# Mutating an antibody Fv against an MHC class I heavy chain

The target was an MHC class I heavy chain from Roseobacteraceae, possibly a single domain of it.

Target sequence: MSAEWINIQIMECEDVVGRAVTVFRQSDGTHQRYVLGNGRKVEANADGTFVIPESATELRVMGI

Starting Fv, numbered sequentially along each chain: VH: EVQLLESGGGLVQPGGSLRLSCAASGFTFSKYGMSWVRQAPGKGLELVSDIKLKLLNYATYYSDSVKDRFTISRDDSKNTLYLQMNSLRAEDTAVYYCTVIKGWYFDYWGQGTLVTVSS VL: DIQLTQSPSSLSASVGDRVTITCRASQSGSGSNRNPVHWYQQKPGKAPKLLIYRVSNLESGVPSRFSGSGSGTDFTLTISSLQPEDFATYYCQHNQGNKFTFGGGTKVEIK

Predicted complex (target, then binder):
């Protein structure tokens, strides 16, 4: 049985030029992480903003 | 129609405290980040603090000039934003605006409430 | 940190004139070349009001005589035919990471 990550929150975000990006908060029962729809990593900042490390793309939540 | 109505400003001595409130209506308050922006008499605009949504654990930002003295908070059940201001100084004298954050800019602004810190 | 410099700091113009206000970012770090600016109008005694977001998009209800342009470190706000109600101070704003930064403002007076 493989480890399973489930979506516990879906956040509609926007980059600086207005492009929509969906960020998923996931849990495996013990840990949490943030990812894009394709599974690529997203990092949360302490102030609740996000960055996509691979492209240095800054994201802010637009509301849900 | 979006409305933001600030209150709680007034005259206070240095070292004193004030609590500002901003009553919001006309939009889904809990879906937006909120902020306080201030403007000293005859001066420009300065971000004071902002607060994120519940799903972001109400994460906050404070400018260096107010950090550890001011506390931003929100009550989503009352559609109200707050700013607790402690240890006030003369340089805190300003009009304080309540604003709605839409991603990267300030979409709506209240009329402002004046805070005067003077001996 | 990136500062925003607006120029001129003030100007006087006649009704019907074309007015151009500039906003310049102090450095060209990778984020600064891609971070658009937003523009606000503040009439005397009133709160600021959003005019233009993401460089060139007019907020709802903003007259078409207002336009914005620019890229990189240099951005402009243009009023194509100045009207008496355009007497105001104009501010630019951008973000660097988690910081919202305002320009110093440009005061526009009508002769």
């Amino acid at each position: 049985m493989s480890a399973e990550w489930i979506n516990i929150q879906i956040m509609e975000c926007e980059d600086v030029v207005g492009r929509a990006v969906t960020v998923f908060r996931q849990s495996d029962g013990t840990h949490q992480r943030y990812v894009l729809g394709n599974g690529r990593k997203v990092e949360a900042n302490a102030d609740g903003t996000f960055v996509i490390p691979e492209s240095a793309t800054e994201l802010r939540v637009m509301g849900i | 129609e979006v409305q933001l109505l600030e209150s709680g400003g007034g005259l206070v001595q240095p070292g004193g405290s004030l609590r500002l409130s901003c009553a919001a209506s006309g939009f889904t308050f809990s879906k937006y980040g909120m902020s306080w922006v201030r403007q000293a008499p005859g001066k420009g605009l300065e971000l004071v603090s902002d607060i994120k949504l519940k799903l972001l654990n109400y994460a906050t930002y404070y400018s260096d000039s107010v950090k550890d003295r001011f506390t931003i908070s929100r009550d989503d059940s009352k559609n109200t934003l707050y700013l607790q201001m402690n240890s006030l100084r003369a340089e805190d004298t300003a009009v304080y605006y309540c604003t709605v954050i839409k991603g990267w800019y300030f979409d709506y602004w209240g009329q402002g409430t004046l805070v005067t810190v003077s001996s | 940190d990136i500062q925003l410099t607006q120029s001129p700091s003030s100007l006087s113009a006649s009704v019907g004139d074309r007015v151009t206000i500039t906003c310049r970012a102090s450095q060209s770090g990778s984020g600064s070349n891609r971070n658009p600016v937003h523009w606000y109008q503040q009439k005397p005694g009133k709160a600021p009001k959003l005019l233009i977001y993401r460089v060139s998009n007019l907020e709802s209800g903003v007259p078409s005589r207002f336009s914005g342009s620019g890229s990189g470190t240099d951005f402009t706000l243009t009023i194509s035919s100045l009207q008496p109600e355009d007497f105001a101070t104009y501010y630019c704003q951008h973000n660097q990471g988690n910081k919202f930064t305002f320009g110093g403002g440009t005061k526009v007076e009508i002769k």

All structures and outcomes here are a model's predictions, plausible but never verified by measurement.

## Round 1: heavy-chain K31L

Heavy-chain Lys31, in CDR-H1, rested against the target's Ile64. What K31L did to predicted binding was weaken it, so the parent stayed. The model could not place the variant reliably. Leucine might seem a natural partner for isoleucine, but lysine's reach or charge may have mattered more.

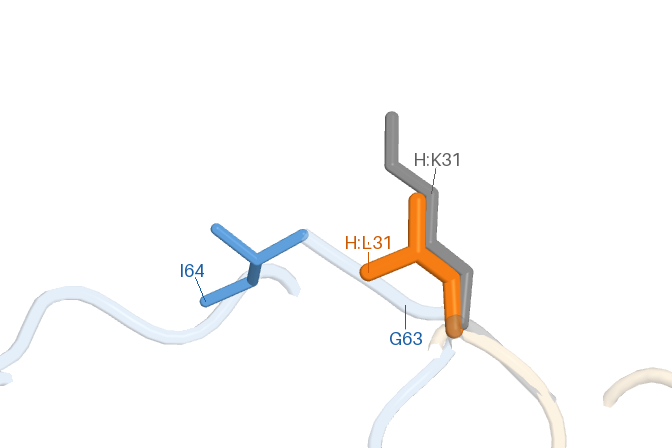
Heavy-chain K31L overlaid on the parent's pose near Gly63 and Ile64, with the old side chain gray, the new one orange and target residues blue. Here and below, any dashes link polar atoms that lie close in one sampled model; the text follows the consensus of the predictions, so the two can differ.

## Round 2: heavy-chain Y32I and light-chain N33R

Neither heavy-chain Tyr32 (CDR-H1) nor light-chain Asn33 (CDR-L1) touched the target consistently. With Y32I and N33R, the Fv's modelled hold tightened, and both were carried forward. Ile32 lay against the target's Ile64, while Arg33 found no lasting partner. The hydrophobic contact may have helped, as may added positive charge near an acidic target, but their shares could not be separated.

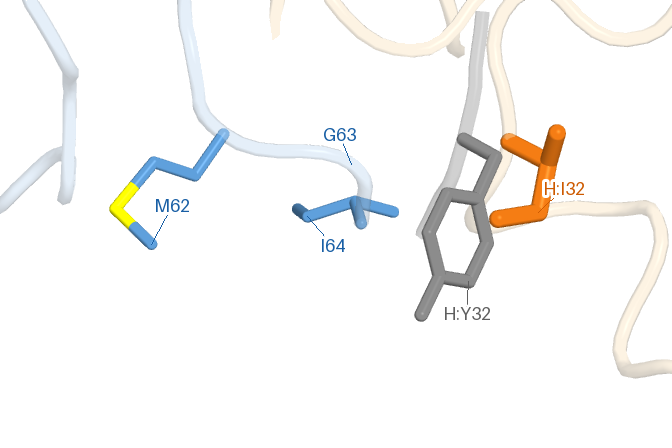
Heavy-chain Y32I near target Met62, Gly63 and Ile64.

## Round 3: heavy-chain N57F

Heavy-chain Asn57, in CDR-H2, had no regular contact with the target. Under N57F, the predicted interface became stronger, and this variant became the parent. Phe57 packed against the target's Arg25, and the backbone of heavy-chain Leu55 switched its hydrogen bond from target Gln9 to Arg25. Aromatic rings pair well with arginine's flat, charged end, which probably helped anchor the loop.

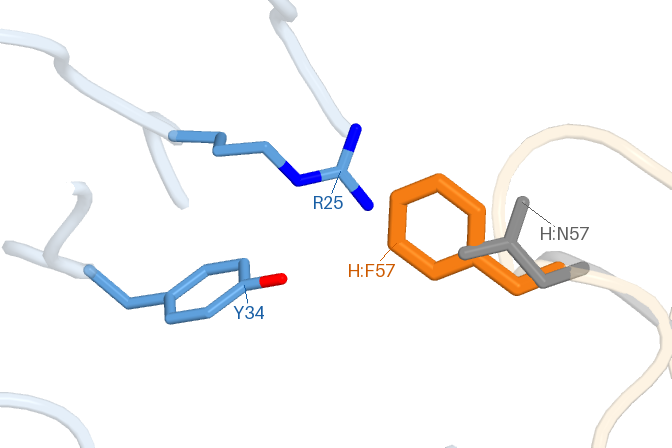
Heavy-chain N57F with target Arg25 and Tyr34.

## Round 4: heavy-chain W104I and light-chain G97R

Heavy-chain Trp104, in CDR-H3, lay across target Glu14, Asp15, Val16, Glu58, Leu59 and Arg60. Light-chain Gly97, in CDR-L3, hydrogen-bonded through its backbone to target Glu58 and Arg60. What the W104I and G97R variant did to computed binding, relative to the parent, was reduce it sharply, and it was dropped. No dependable pose emerged. Isoleucine likely covered too little of tryptophan's patch, and arginine may have crowded a close backbone approach.

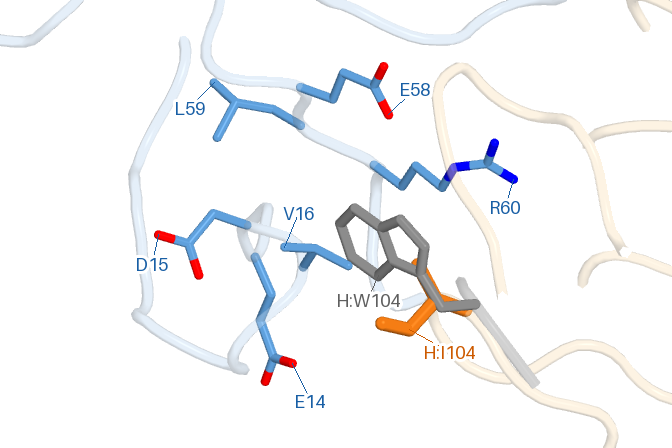
Heavy-chain W104I overlaid on the parent's pose, with target Glu14 to Val16 and Glu58 to Arg60.

## Round 5: heavy-chain F57T and G103S

Heavy-chain Phe57 leaned on target Arg25, and the backbone of heavy-chain Gly103 (CDR-H3) hydrogen-bonded to target Arg60. Together, F57T and G103S weakened predicted binding, and neither was kept. Ser103 gained a hydrogen bond to target Glu14, but Thr57 lost touch with the target, and heavy-chain Leu55 returned from Arg25 to Gln9. Light-chain Arg34 also left target Val17. Undoing round 3's arrangement was a plausible cause, though serine may have contributed.

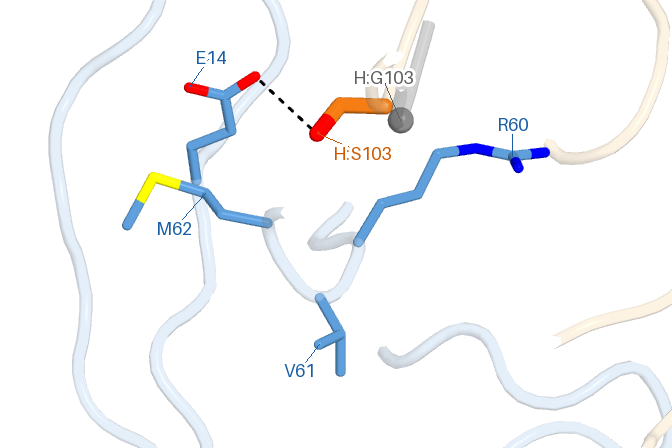
Heavy-chain G103S with target Glu14, Arg60, Val61 and Met62.

## Round 6: heavy-chain W104K

W104K replaced the heavy-chain tryptophan spanning the target's Glu14 to Val16 and Glu58 to Arg60 stretches. The modelled hold loosened, and the parent stood. The Fv docked differently, with Lys104 forming a salt bridge to target Glu43 and a hydrogen bond to Asn45. These new bonds came at the expense of the original site, suggesting that the broad ring had fixed the pose.

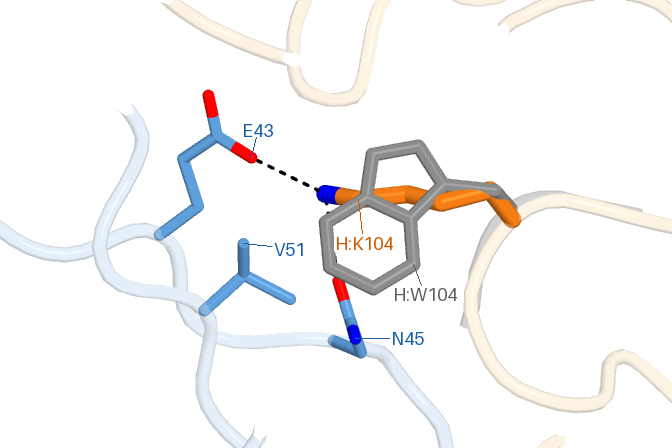
Heavy-chain W104K, with the parent overlaid on the new pose, near target Glu43, Asn45 and Val51.

## Round 7: heavy-chain L56F and G103N

Heavy-chain Leu56, in CDR-H2, nestled against target Phe50 and Val61, while heavy-chain Gly103 made its backbone bond to Arg60. Under L56F and G103N, the predicted interface became much weaker, and both were discarded. The model settled on no trustworthy pose. Each mutation added bulk at a close contact, so either could have caused crowding.

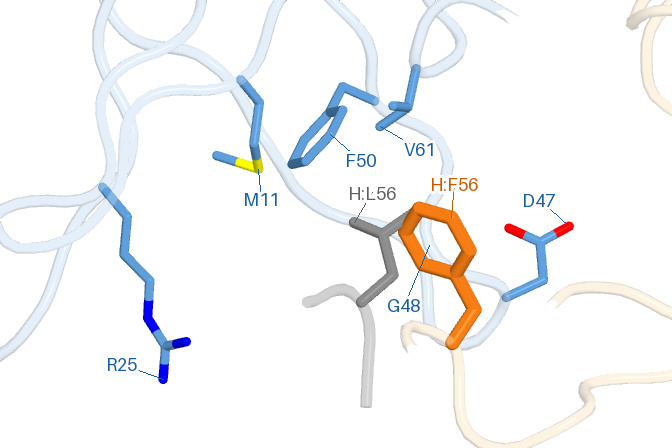
Heavy-chain L56F with target Met11, Arg25, Gly48, Phe50 and Val61.

## Round 8: light-chain R54Y

Light-chain Arg54, in CDR-L2, formed a salt bridge with target Glu14, hydrogen-bonded to Val17's backbone and touched Val17 and Gly18. Relative to the parent, the R54Y variant reduced computed binding and was set aside. Tyr54 hydrogen-bonded to Glu14 and packed more widely, and heavy-chain Trp104 gained a bond to Glu14's backbone. However, the salt bridge and the Val17 bond disappeared, as did light-chain Arg34's contact with Val17. Wider packing apparently could not replace arginine's charge and backbone bond.

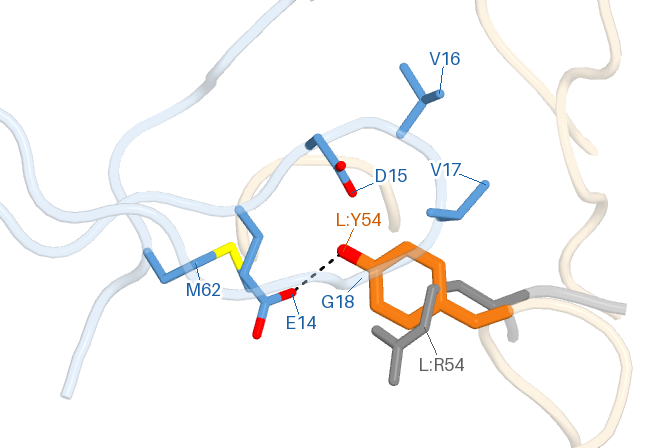
Light-chain R54Y with target Glu14 to Gly18 and Met62.

## Round 9: heavy-chain K52R and light-chain R54T

Heavy-chain Lys52, in CDR-H2, touched target Asp47 and hydrogen-bonded to its backbone, while light-chain Arg54 engaged target Glu14, Val17 and Gly18. K52R with R54T greatly weakened predicted binding, leaving the parent in place. The variant had no reliable pose. Threonine was probably too short to reach Arg54's partners, but the larger residue at position 52 could also have been responsible.

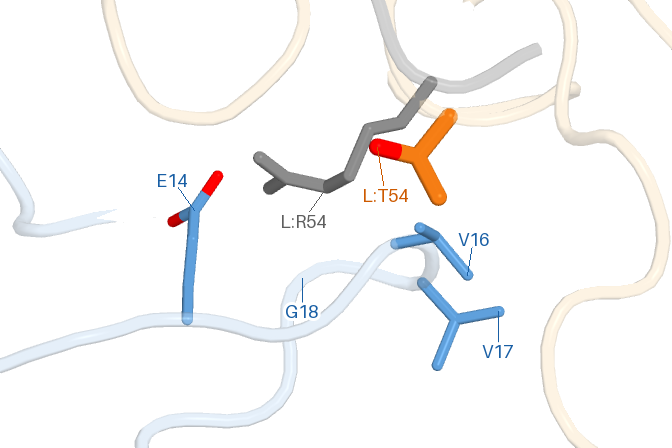
Light-chain R54T with target Glu14, Val16, Val17 and Gly18.

## Round 10: heavy-chain L56P and A59L

In heavy-chain CDR-H2, Leu56 contacted target Phe50 and Val61, and Ala59 sat against target Asp47. With L56P and A59L, the modelled hold loosened drastically, and the pair was dropped. The model could not dock the Fv with confidence. Proline may have distorted the loop, or leucine may have been too large beside Asp47.

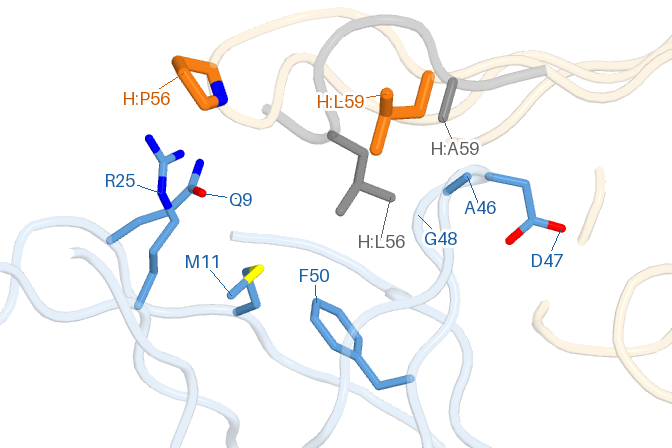
Heavy-chain L56P and A59L near target Met11, Asp47, Gly48 and Phe50.

## Round 11: heavy-chain L56F

L56F was tested alone, replacing the heavy-chain leucine that met target Phe50 and Val61. The predicted interface became far weaker, so Leu56 stayed. Again there was no dependable pose. This mutation was therefore enough to account for round 7, leaving G103N's effect unknown. The site seemed too tight for a ring, however hydrophobic.

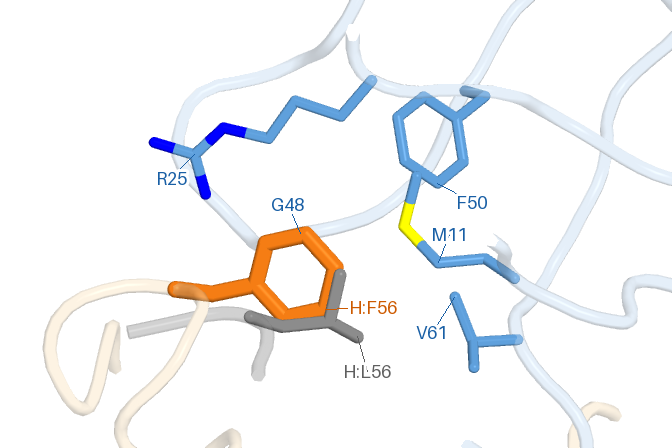
Heavy-chain L56F with target Met11, Arg25, Gly48, Phe50 and Val61.

## Round 12: heavy-chain L56V and light-chain Q96R

Heavy-chain Leu56 lay against target Phe50 and Val61, whereas light-chain Gln96 (CDR-L3) had no stable contact. The L56V and Q96R variant improved computed binding and became the parent. Val56 settled against target Gly48 and Phe50, heavy-chain Leu55 took over Val61, and heavy-chain Trp104 gained a bond to Glu14's backbone. Arg96 only grazed target Glu58. Heavy-chain Lys31 lost contact with Ile64, and light-chain Arg34 with Val17. Valine may have let the loop seat better, though arginine's charge could also have helped.

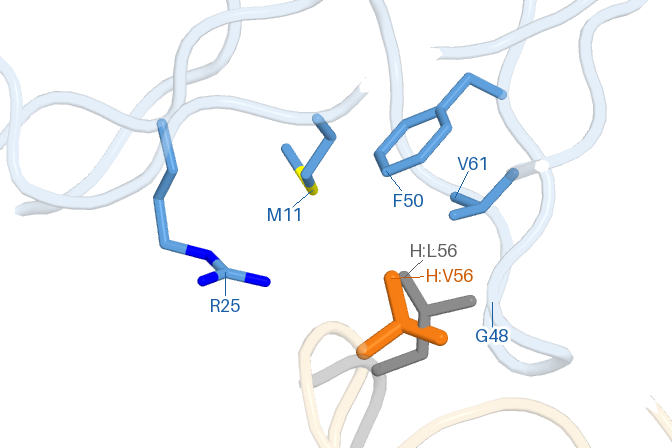
Heavy-chain L56V with target Met11, Arg25, Gly48, Phe50 and Val61.

## Round 13: heavy-chain K52R and K102R

Heavy-chain Lys52 bonded to target Asp47's backbone, close to the like-charged target Arg60, and heavy-chain Lys102 (CDR-H3) just brushed target Met62. K52R and K102R weakened predicted binding severely and were not kept. Arg52 retained the bond and packed against Asp47 and Gly48, still near Arg60, while Arg102 rested on Met62. These contacts did not explain the loss. K52R also featured in round 9, making it a suspect, but it was never isolated.

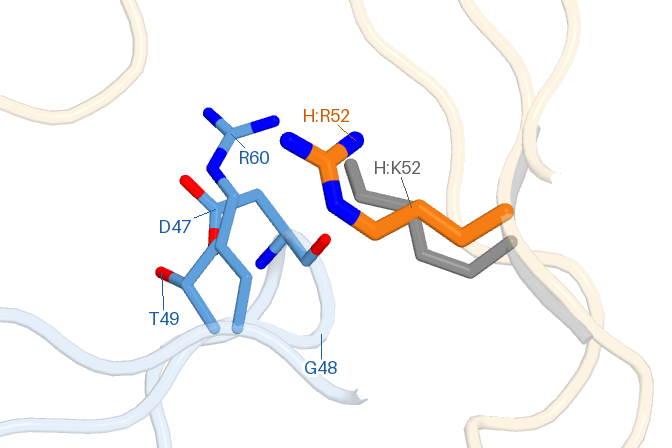
Heavy-chain K52R with target Asp47, Gly48, Thr49 and Arg60.

## Round 14: heavy-chain I32S

By now, heavy-chain Ile32 no longer touched the target consistently. With I32S, the modelled hold tightened, and the mutation was carried forward. Ser32 made no lasting contact either. Light-chain Pro36 gained contact with target Val17, while light-chain Arg54 lost its salt bridge to Glu14. The benefit was presumably indirect, and it suggested that neither that bridge nor a hydrophobic residue at position 32 was essential.

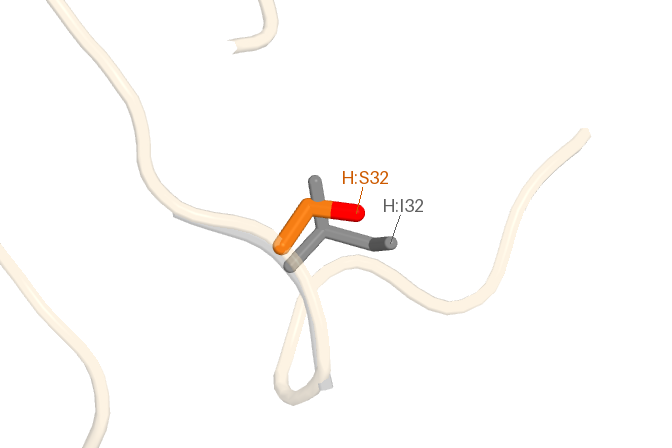
Heavy-chain I32S, with no target residue near enough to draw.

## Round 15: heavy-chain W104D and light-chain P36N

Heavy-chain Trp104 covered its usual patch and bonded to the backbones of target Glu14 and Asp15. Light-chain Pro36, in CDR-L1, touched target Val16 and Val17. Under W104D and P36N, the predicted interface became much weaker, and the parent remained. No credible pose was found. Aspartate probably both lost the ring's packing and repelled the acidic patch, while asparagine may have suited the valines poorly.

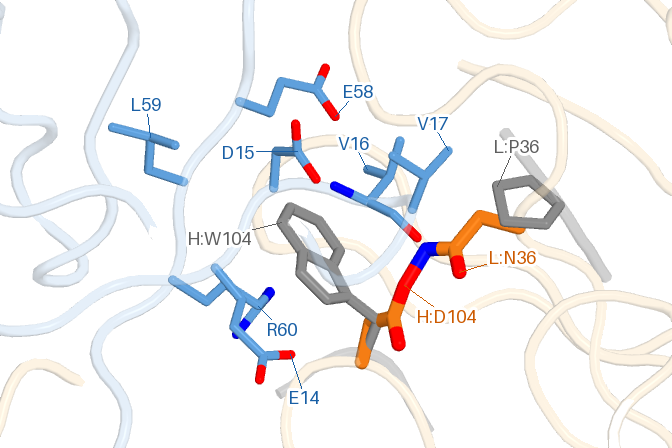
Heavy-chain W104D and light-chain P36N overlaid on the parent's pose, with target Glu14 to Val17 and Glu58 to Arg60.

## Round 16: heavy-chain V56F and light-chain G97K

Heavy-chain Val56 sat against target Gly48 and Phe50, and light-chain Gly97's backbone bonded to target Glu58. The V56F and G97K variant reduced computed binding steeply and was discarded. Its placement was unreliable. Phenylalanine probably crowded the site as in round 11, so lysine's own effect could not be read.

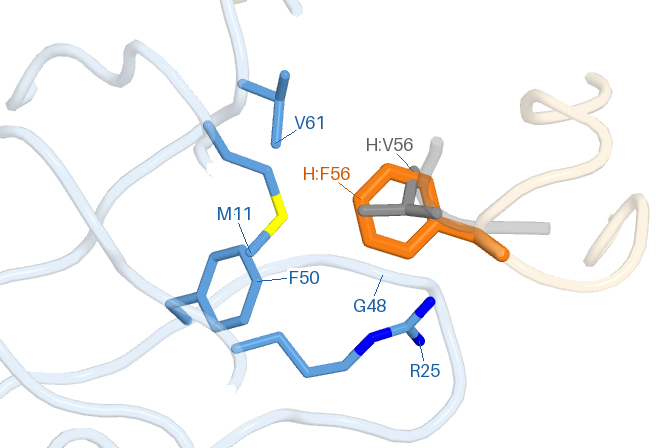
Heavy-chain V56F with target Met11, Arg25, Gly48, Phe50 and Val61.

## The resulting design

The best design came from round 14, carrying heavy-chain Y32S, L56V and N57F and light-chain N33R and Q96R. It was predicted to bind far better than the starting Fv, with a confidently modelled interface in which light-chain Arg33 now hydrogen-bonded to target Ala56's backbone.

Final sequence: VH: EVQLLESGGGLVQPGGSLRLSCAASGFTFSKSGMSWVRQAPGKGLELVSDIKLKLVFYATYYSDSVKDRFTISRDDSKNTLYLQMNSLRAEDTAVYYCTVIKGWYFDYWGQGTLVTVSS VL: DIQLTQSPSSLSASVGDRVTITCRASQSGSGSRRNPVHWYQQKPGKAPKLLIYRVSNLESGVPSRFSGSGSGTDFTLTISSLQPEDFATYYCQHNRGNKFTFGGGTKVEIK

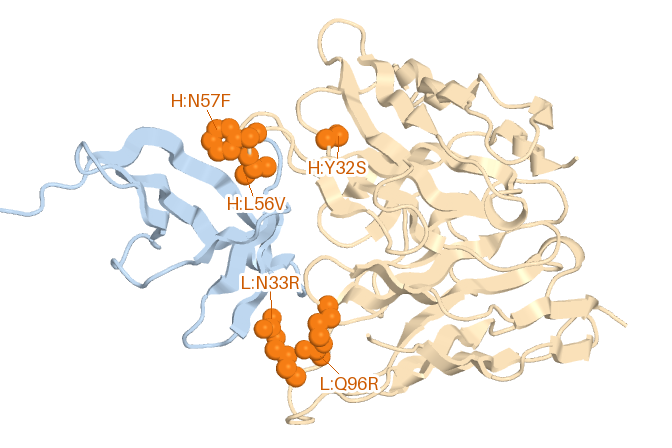
The final complex, with the target pale blue, the Fv pale orange and side chains that differ from the start as orange spheres.

## What this target wants from a binder

The predictions favored tryptophan at heavy-chain 104, spanning target Glu14 to Val16 and Glu58 to Arg60. In heavy-chain CDR-H2, they favored Leu55 against target Met11 and Val61, a compact aliphatic residue at 56 against Gly48 and Phe50, and an aromatic ring at 57 against Arg25. Lysine was preferred at heavy-chain 31, and a small polar residue at 32.

In the light chain, they favored Arg54 bonding to target Val17's backbone. Light-chain Asn35 and Pro36 covered target Val16, Gly97 bonded to Glu58, Asn98 to Asp47, and Phe100 met Arg60, though none of these was mutated alone.

The predictions argued against replacing heavy-chain Trp104 or light-chain Arg54, and against phenylalanine at heavy-chain 56. Arginine at heavy-chain 52 and long side chains at light-chain 97 also fared badly, but only alongside other mutations. Extra contacts alone did not ensure better predicted binding, which seemed to depend more on keeping the pose these anchors defined.